The starting design is an 86-residue minibinder whose two helices lie against its target, a transcriptional regulator.

Target sequence: MITIVIAEDQRLLRGAMASLLDLEDDIEVVGEACDGAEALALIDRLQPDVCLMDIEMPFKSGLEVAEILRSKGCPTRIIILTTFARPGYFERGVKAGIQGYLLKDEPVDKLAESIRRVMAGHREVSPELVFGSLREENPLTAREREILKLAGEGQTAAEIAFSLHLSYGTVRNYISEILNKLEVKSRIEAVRLAEEKGWI

Starting binder sequence: SKERKRLEKLLKKLEKEEKALWKELKENSEEMEEEVEEVRENGGDEEEVEEEVQRIKVEYAFIAFDLMEQIHEVQEQEDEVLKKLQ

Here is the predicted structure of the unmutated complex.
């Protein structure tokens, strides 16, 4: 018996998926969550075999939930469901250790087959999502990504310098190089572009 | 210091490895598109063509997933080196 949790904020869709998946002889829906915080609590308590995780949820996104679960070493297998590819979703999902990255509009009987294949140790991917999420080579070095992430969190150059044990001048030089590489004029633009592209 | 120079050299090596993996990922996408175009240019029954196209895309998507995992592993090593450089 494969136990699953469904995390989806749209009540009618969540209920329909749960009802149809529960018709499968080898699948049991053991919990339903309407947001990311509830999903975390349910997964921690119920320890399901698989979680079907929507990205767009209140409070915590499905990607944030996946990241948290992986940092805790949670063995629950995560299948991300989404309606739309966005830059960076695939990269973040892979970093979070997801086992599946699928379109939400797939028929439920195909979703049941995907759940079975994930339980058998396979990866499940929608080519449209994978290649729709990939844009271009990330031009940023590891240090540049580190600095730009802190800037995107609202840290000033002085705060970044303190956090990383670098001089203010060194941080300013890194930021200048980042702006040049990304061909933008401000760090706000650099953060926005890099987030859009999934580079940070 | 001697240790700092060693760590900086290791970081540059890891960054070069990451760049090579990103290049492989880009080439993987390009190869997928070329193979798909070839299948469509050869023609045939529309349903059979689209089934083969889907099979090809799924195959290359698995390779992309594996390459992205390798990129993540290199990025983790880079982060460890950066932490030691602090």
């Amino acid at each position: 018996m494969i136990t699953i949790v469904i995390a989806e904020d749209q009540r009618l869709l969540r209920g329909a998926m749960a009802s149809l998946l529960d018709l499968e002889d080898d699948i049991e829906v053991v919990g339903e969550a309407c947001d990311g915080a509830e999903a975390l609590a349910l997964i921690d308590r119920l320890q399901p075999d698989v979680c079907l995780m929507d990205i767009e949820m209140p409070f915590k996104s499905g990607l944030e939930v996946a990241e948290i679960l992986r940092s805790k070493g949670c063995p629950t297998r995560i299948i991300i469901l989404t309606t739309f590819a966005r830059p960076g979703y695939f990269e973040r999902g892979v970093k979070a250790g997801i086992q599946g990255y699928l379109l939400k509009d797939e028929p439920v009987d195909k979703l049941a087959e995907s759940i079975r294949r994930v339980m058998a140790g396979h990866r499940e991917v929608s080519p449209e999502l994978v290649f729709g999420s990939l844009r271009e080579e990330n031009p940023l070095t590891a240090r540049e990504r580190e600095i730009l992430k802190l800037a995107g969190e609202g840290q000033t150059a002085a705060e970044i310098a303190f956090s990383l044990h670098l001089s203010y001048g060194t941080v300013r030089n890194y930021i200048s190089e980042i702006l040049n590489k990304l061909e933008v004029k401000s760090r706000i633009e650099a953060v926005r572009l890099a987030e859009e592209k999934g580079w940070i | 210091s001697k240790e700092r120079k060693r760590l900086e050299k290791l970081l540059k090596k890891l960054e070069k490895e990451e760049k090579a993996l990103w290049k492989e990922l880009k080439e993987n996408s390009e190869e997928m598109e070329e193979e798909v175009e070839e299948v469509r240019e050869n023609g045939g029954d529309e349903e059979e063509v689209e089934e083969e196209v889907q099979r090809i895309k799924v195959e290359y998507a698995f390779i992309a997933f594996d390459l992205m995992e390798q990129i993540h592993e290199v990025q983790e090593q880079e982060d460890e080196v950066l932490k030691k450089l602090q």

Every structure and binding effect here is computed rather than measured.

The binder's second helix supplies most of the interface. Its A61, F62, F65 and M68 cover a largely nonpolar surface that includes target F90, V94, V125 and P127, while binder E69 and E78 form salt bridges with target R123 and R145. From the first helix, W22 reaches target E91, L25 meets target L134, and S29 and M32 rest on target F131.

Each round mutates the running best, initially this design, and only improvements are carried forward. Mutations are always in the binder.

## Round 1: K13E and Q54E

Are K13E and Q54E together a help, a hindrance, or neither for binding?

Prediction: Neither, really. Position 13 makes no lasting contact as lysine or glutamate. Binder Q54 only grazes target P127 and E128, and E54 puts a negative charge near the latter. Any repulsion seems to cost little at this edge.

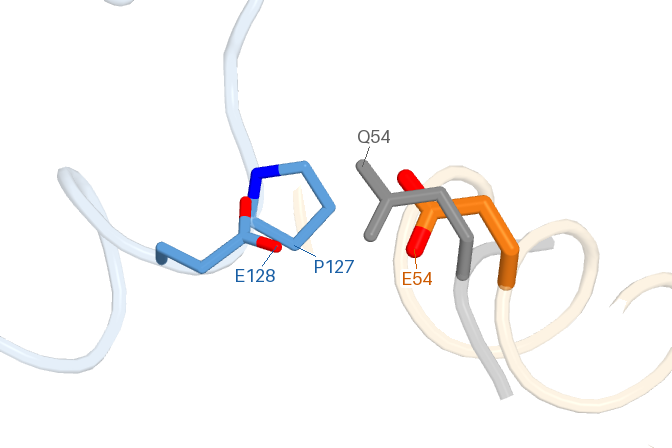
Q54E beside target P127 and E128, with the old side chain gray, the new one orange and target residues blue. In every panel, a dashed line is a polar contact in that particular model; a bond that most other predictions lack is treated as absent in the text.

## Round 2: Y60A and F65I

What is the expected effect of Y60A with F65I?

Prediction: Expected to diminish binding. Binder A60 still touches target F131, as the tyrosine does. I65 keeps target F90, R123 and V125 but loses the phenylalanine's reach to target V94 and I98. Poorer filling of this nonpolar pocket is a plausible cause, though two rings disappear at once.

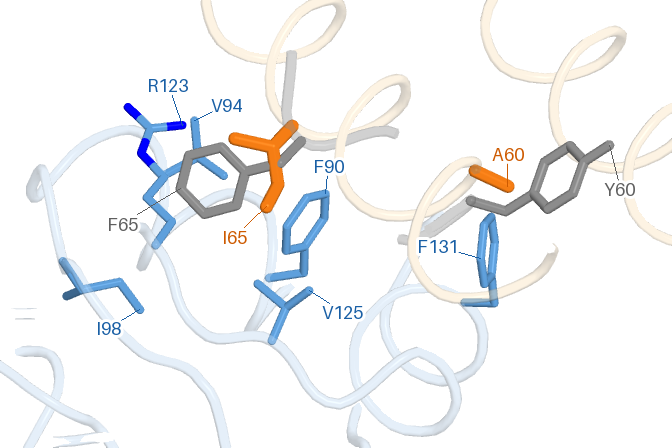
F65I and Y60A with target F90, V94, I98, R123, V125 and F131.

## Round 3: F62Y and M68K

What is the net effect on binding when the running best takes F62Y and M68K?

Prediction: A net loss. Binder F62 lies against target R123 and V125, whereas Y62 only brushes them. K68 trades methionine's contact with target E91 for a salt bridge to target E137, while staying on target F90 and V94. A charge against those oily side chains may cost more than the bridge repays.

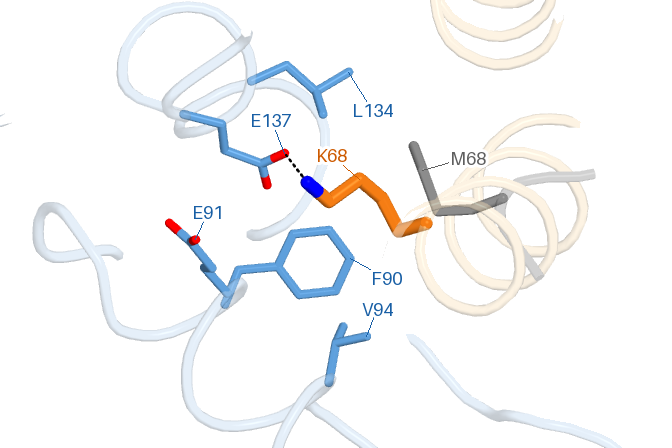
M68K among target F90, E91, V94, L134 and E137.

## Round 4: S29L and Q75Y

Do S29L and Q75Y leave the design binding better or worse than the running best?

Prediction: Neither; binding looks about equal. Leucine, like serine, rests on target F131. Binder Y75 keeps the contact with target R145 and adds a hydrogen bond to target N138. Meanwhile target E91 gains a backbone hydrogen bond from binder H72 but loses binder W22, so the changes may offset each other.

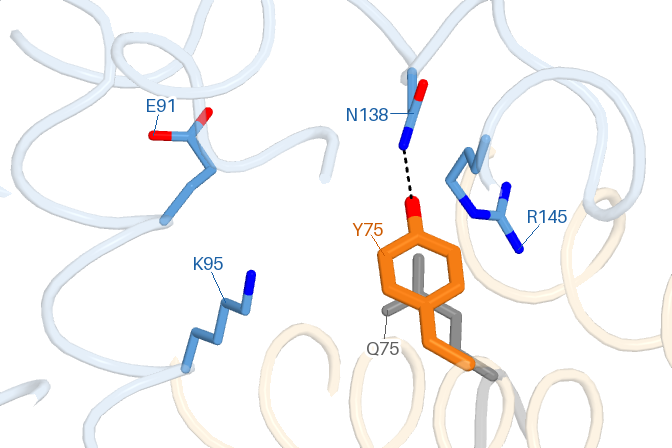
Q75Y near target E91, K95, N138 and R145.

## Round 5: K19H and F65V

For binding, is the variant with K19H and F65V an upgrade or a downgrade?

Prediction: A downgrade. Binder H19 forms a hydrogen bond with target E137, which lysine scarcely reaches. Valine at 65, however, gives up target V94 and I98, just as isoleucine does. Two setbacks with the same missing contacts suggest that this pocket needs a larger side chain.

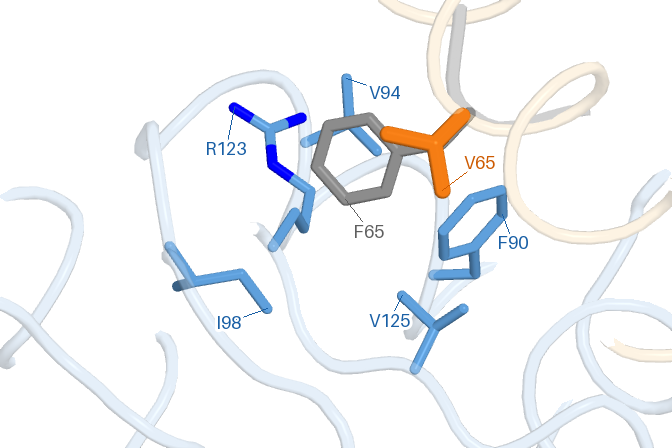
F65V with target F90, V94, I98, R123 and V125.

## Round 6: S29T and F65W

What is your verdict on S29T with F65W: a help, a hindrance, or neither?

Prediction: A help, and this variant becomes the running best. Threonine preserves serine's contact with target F131. Tryptophan retains all of phenylalanine's partners and extends to target Q99 and G100, while binder D66 gains a salt bridge to target R123. The broader ring probably fills the pocket more fully, although the pairing prevents crediting it alone.

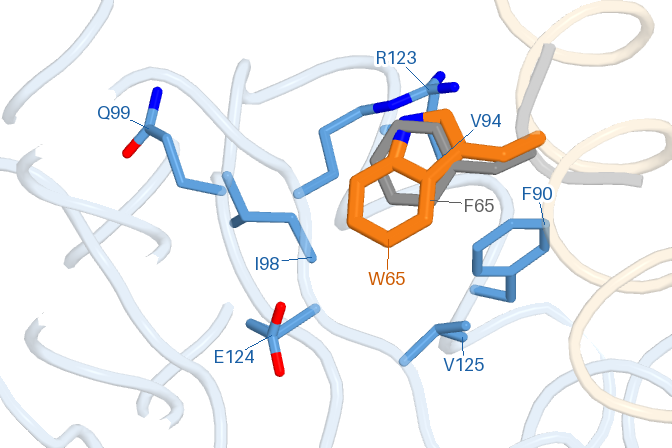
F65W amid target F90, V94, I98, Q99, R123 and V125.

## Round 7: T29E and H72V

How are T29E and H72V expected to affect binding?

Prediction: Expected to enhance it, so both join W65 in the running best. Each position keeps its partner, target F131 for 29 and target K95 for 72. The gains lie elsewhere: binder A64 meets target F131, W65 reaches target Y101, and Q75 forms a hydrogen bond with target E91. The helices may settle more snugly, with either mutation responsible.

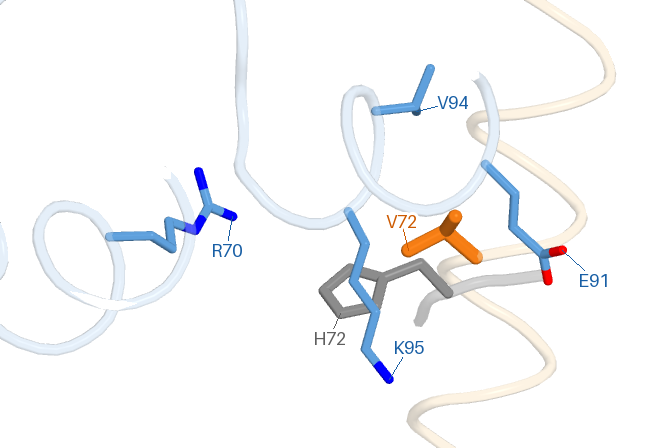
H72V near target R70, E91, V94 and K95.

## Round 8: F62Y and E78Q

What net change in binding comes from F62Y with E78Q?

Prediction: No net effect. Binder Y62 keeps the ring against target R123 and V125 and adds a hydrogen bond to the arginine's backbone. Q78 replaces the salt bridge to target R145 with a hydrogen bond and touches target A142. Tyrosine's acceptance here makes M68K the likelier culprit in round 3, though the backgrounds differ.

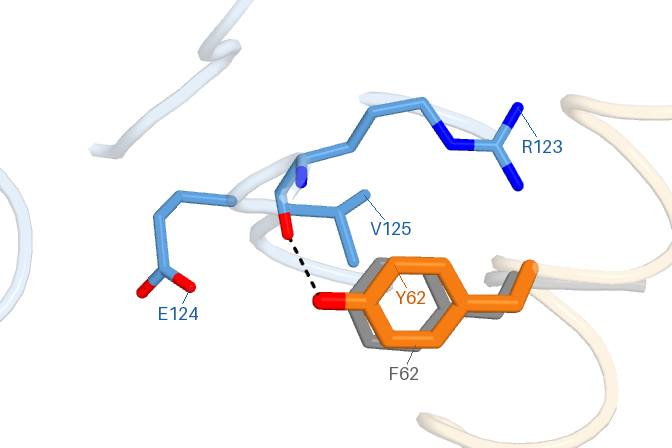
F62Y alongside target R123, E124 and V125.

## Round 9: A61E and D79H

Is binding better or worse with A61E and D79H?

Prediction: Worse. Binder A61 nestles against target V125, P127 and V130. Glutamate keeps these contacts and adds hydrogen bonds to the target backbone from E128 to F131, while H79 loses only aspartate's faint touch on target K95. Stripping water from a carboxylate is costly, and that penalty may outweigh the new bonds.

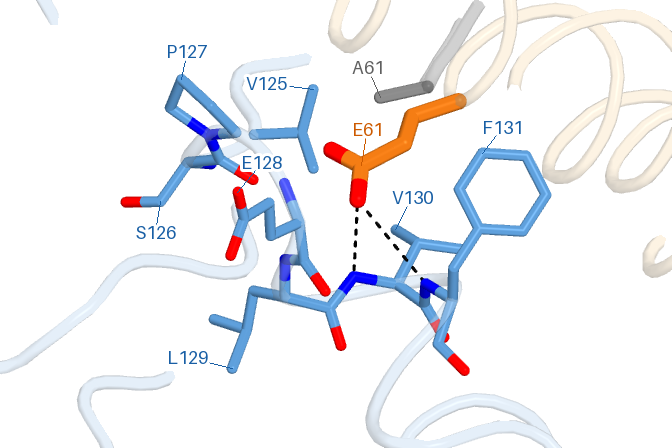
A61E beside the target stretch from V125 to F131.

## Round 10: A61Y and F62H

Would you call A61Y with F62H an upgrade or a downgrade for binding?

Prediction: A large downgrade. Binder Y61 touches target V125 and F131 but loses target P127 and V130, and binder V58 also leaves that proline. H62 gives up phenylalanine's packing against target R123 and V125 for a backbone hydrogen bond with the arginine. Bulk at 61 may wedge the surfaces apart, compounding the loss at 62.

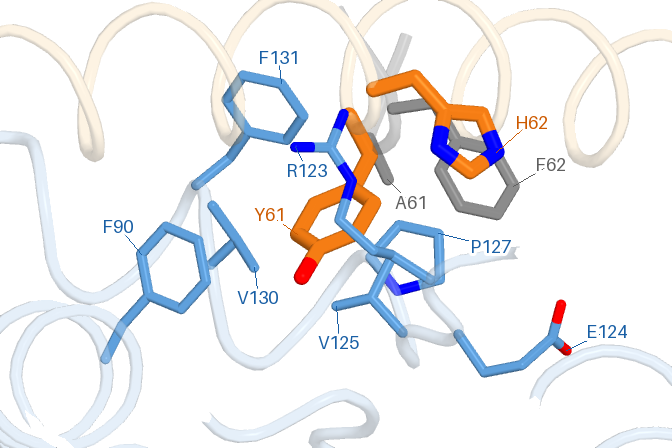
A61Y and F62H with target R123, V125, P127, V130 and F131.

## Round 11: K19H and E69H

Do K19H and E69H help binding, hinder it, or do neither?

Prediction: Neither. Binder H19 adds a hydrogen bond to the contact that lysine makes with target E137. H69 stays on target V94 but lacks glutamate's salt bridge to target R123. Either that bridge matters little or the new bond compensates.

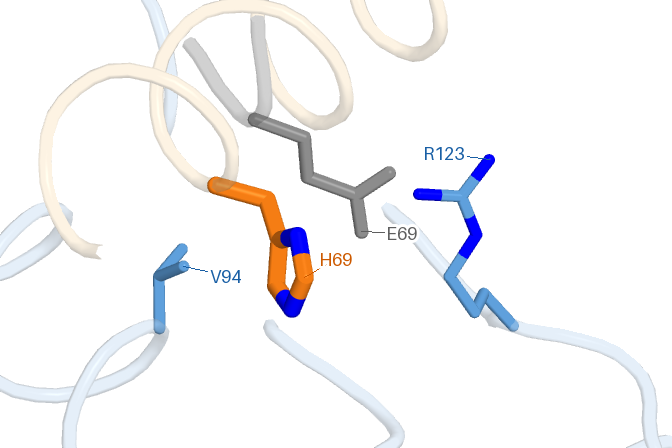
E69H with target V94 and R123.

## Round 12: V58Y and E69I

What effect on binding should we expect from V58Y and E69I?

Prediction: Expected to have no effect. Binder Y58 keeps valine's contact with target P127 and adds target V125. I69 loses the salt bridge and only skims target V94 and R123. A second neutral result without this bridge suggests that it is dispensable.

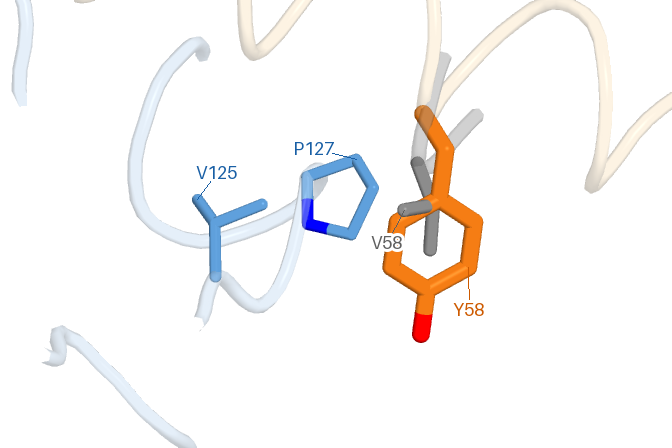
V58Y next to target V125 and P127.

## Round 13: Y60M and D79S

On balance, what do Y60M and D79S do to binding?

Prediction: No net change. Binder M60 sits more firmly against target F131 than tyrosine does, but binder A64 loses that same partner, perhaps an even exchange. S79 sheds only a marginal contact with target K95.

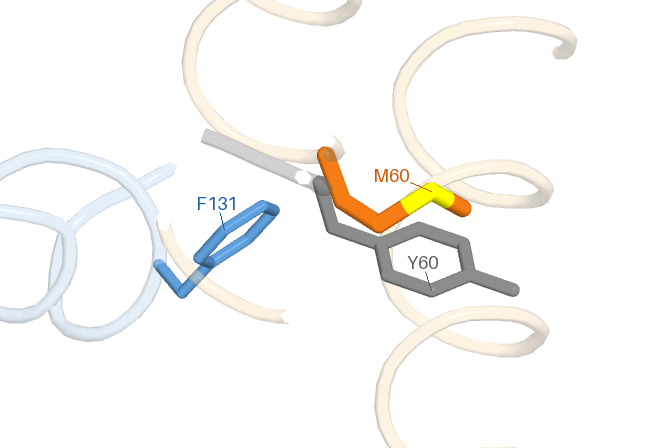
Y60M beside target F131.

## Round 14: A64M and W65A

Compared with the running best, does a variant with A64M and W65A bind better or worse?

Prediction: Far worse. Binder M64 keeps target F131 and adds target L134. Alanine at 65 retains only target F90 and R123, abandoning target V94, V125 and the stretch from I98 to Y101. An emptied pocket is the likeliest explanation, consistent with isoleucine and valine there, although M64 may contribute.

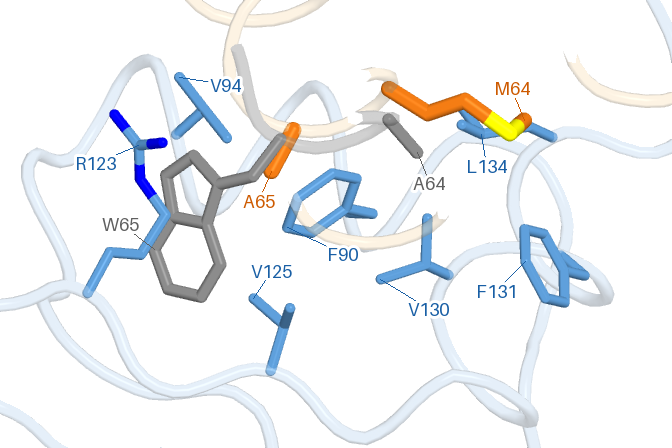
W65A and A64M with target F90, V94, R123, V125, F131 and L134.

## Round 15: L25S and K57I

Is L25S with K57I an upgrade or a downgrade for binding?

Prediction: Neither; a sideways move. Serine loses most of leucine's contact with target L134, while isoleucine takes over lysine's place on target P127. A hydrocarbon surface seems sufficient at 57, and the contact at 25 appears to carry little weight.

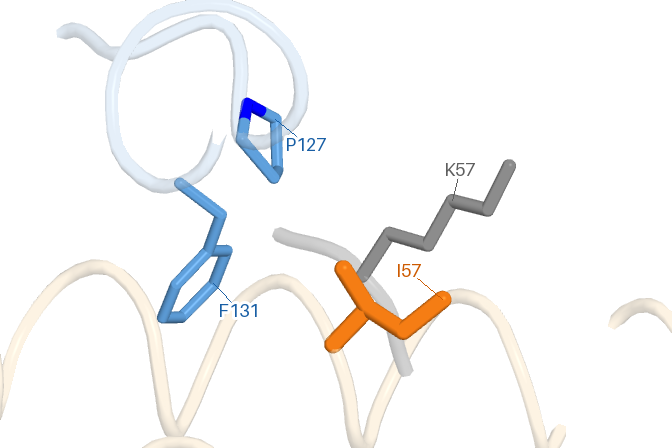
K57I near target P127 and F131.

## Round 16: Y60K and W65F

Is Y60K with W65F a help, a hindrance, or neither for binding?

Prediction: A hindrance. Binder K60 leans on target F131, which tyrosine hardly reaches. Returning to phenylalanine at 65 loses target I98 through Y101, and binder D66 loses its salt bridge to target R123. This roughly reverses the contact gains of round 6, supporting a preference for tryptophan, though lysine's share is unknown.

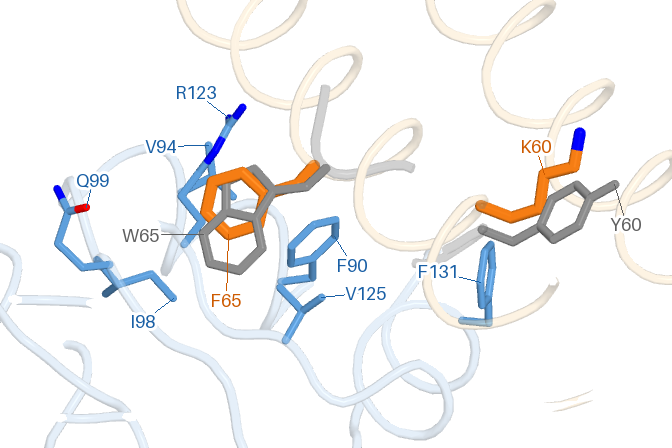
W65F and Y60K with target F90, V94, I98, Q99, R123, V125 and F131.

## The overall best and its lessons

The best design comes from round 7. It differs from the start by S29E, F65W and H72V, is predicted to bind far better, and has a confidently modelled interface.

Final binder sequence: SKERKRLEKLLKKLEKEEKALWKELKENEEEMEEEVEEVRENGGDEEEVEEEVQRIKVEYAFIAWDLMEQIVEVQEQEDEVLKKLQ

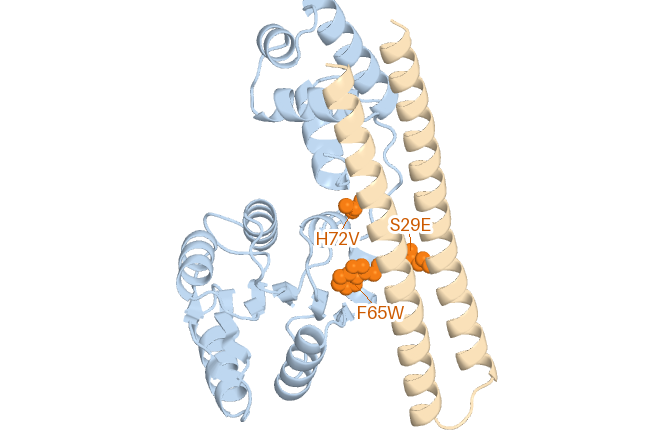
The whole final complex, with the target pale blue, the binder pale orange and the side chains changed by S29E, F65W and H72V as orange spheres.

Above all, the predictions favor a large aromatic side chain at binder position 65, filling the pocket around target F90, V94, I98 and V125. Tryptophan fares best, and every variant that shrinks this residue does worse, though each carries a second mutation. Around it, they favor a small alanine at 61 against target P127 and V130, phenylalanine or tyrosine at 62 over target R123 and V125, and nonpolar methionine at 68. Binder E29 and V72 are favored as a pair.

The surrounding positions look more forgiving: changes at 25, 54, 57, 58, 69, 75 and 78 leave predicted binding about level, even when a salt bridge disappears. The choices to avoid are a smaller residue at 65, charge or bulk at 61, and probably lysine at 68. In these models, extra hydrogen bonds do not make up for disturbing the close nonpolar fit at the center of the interface.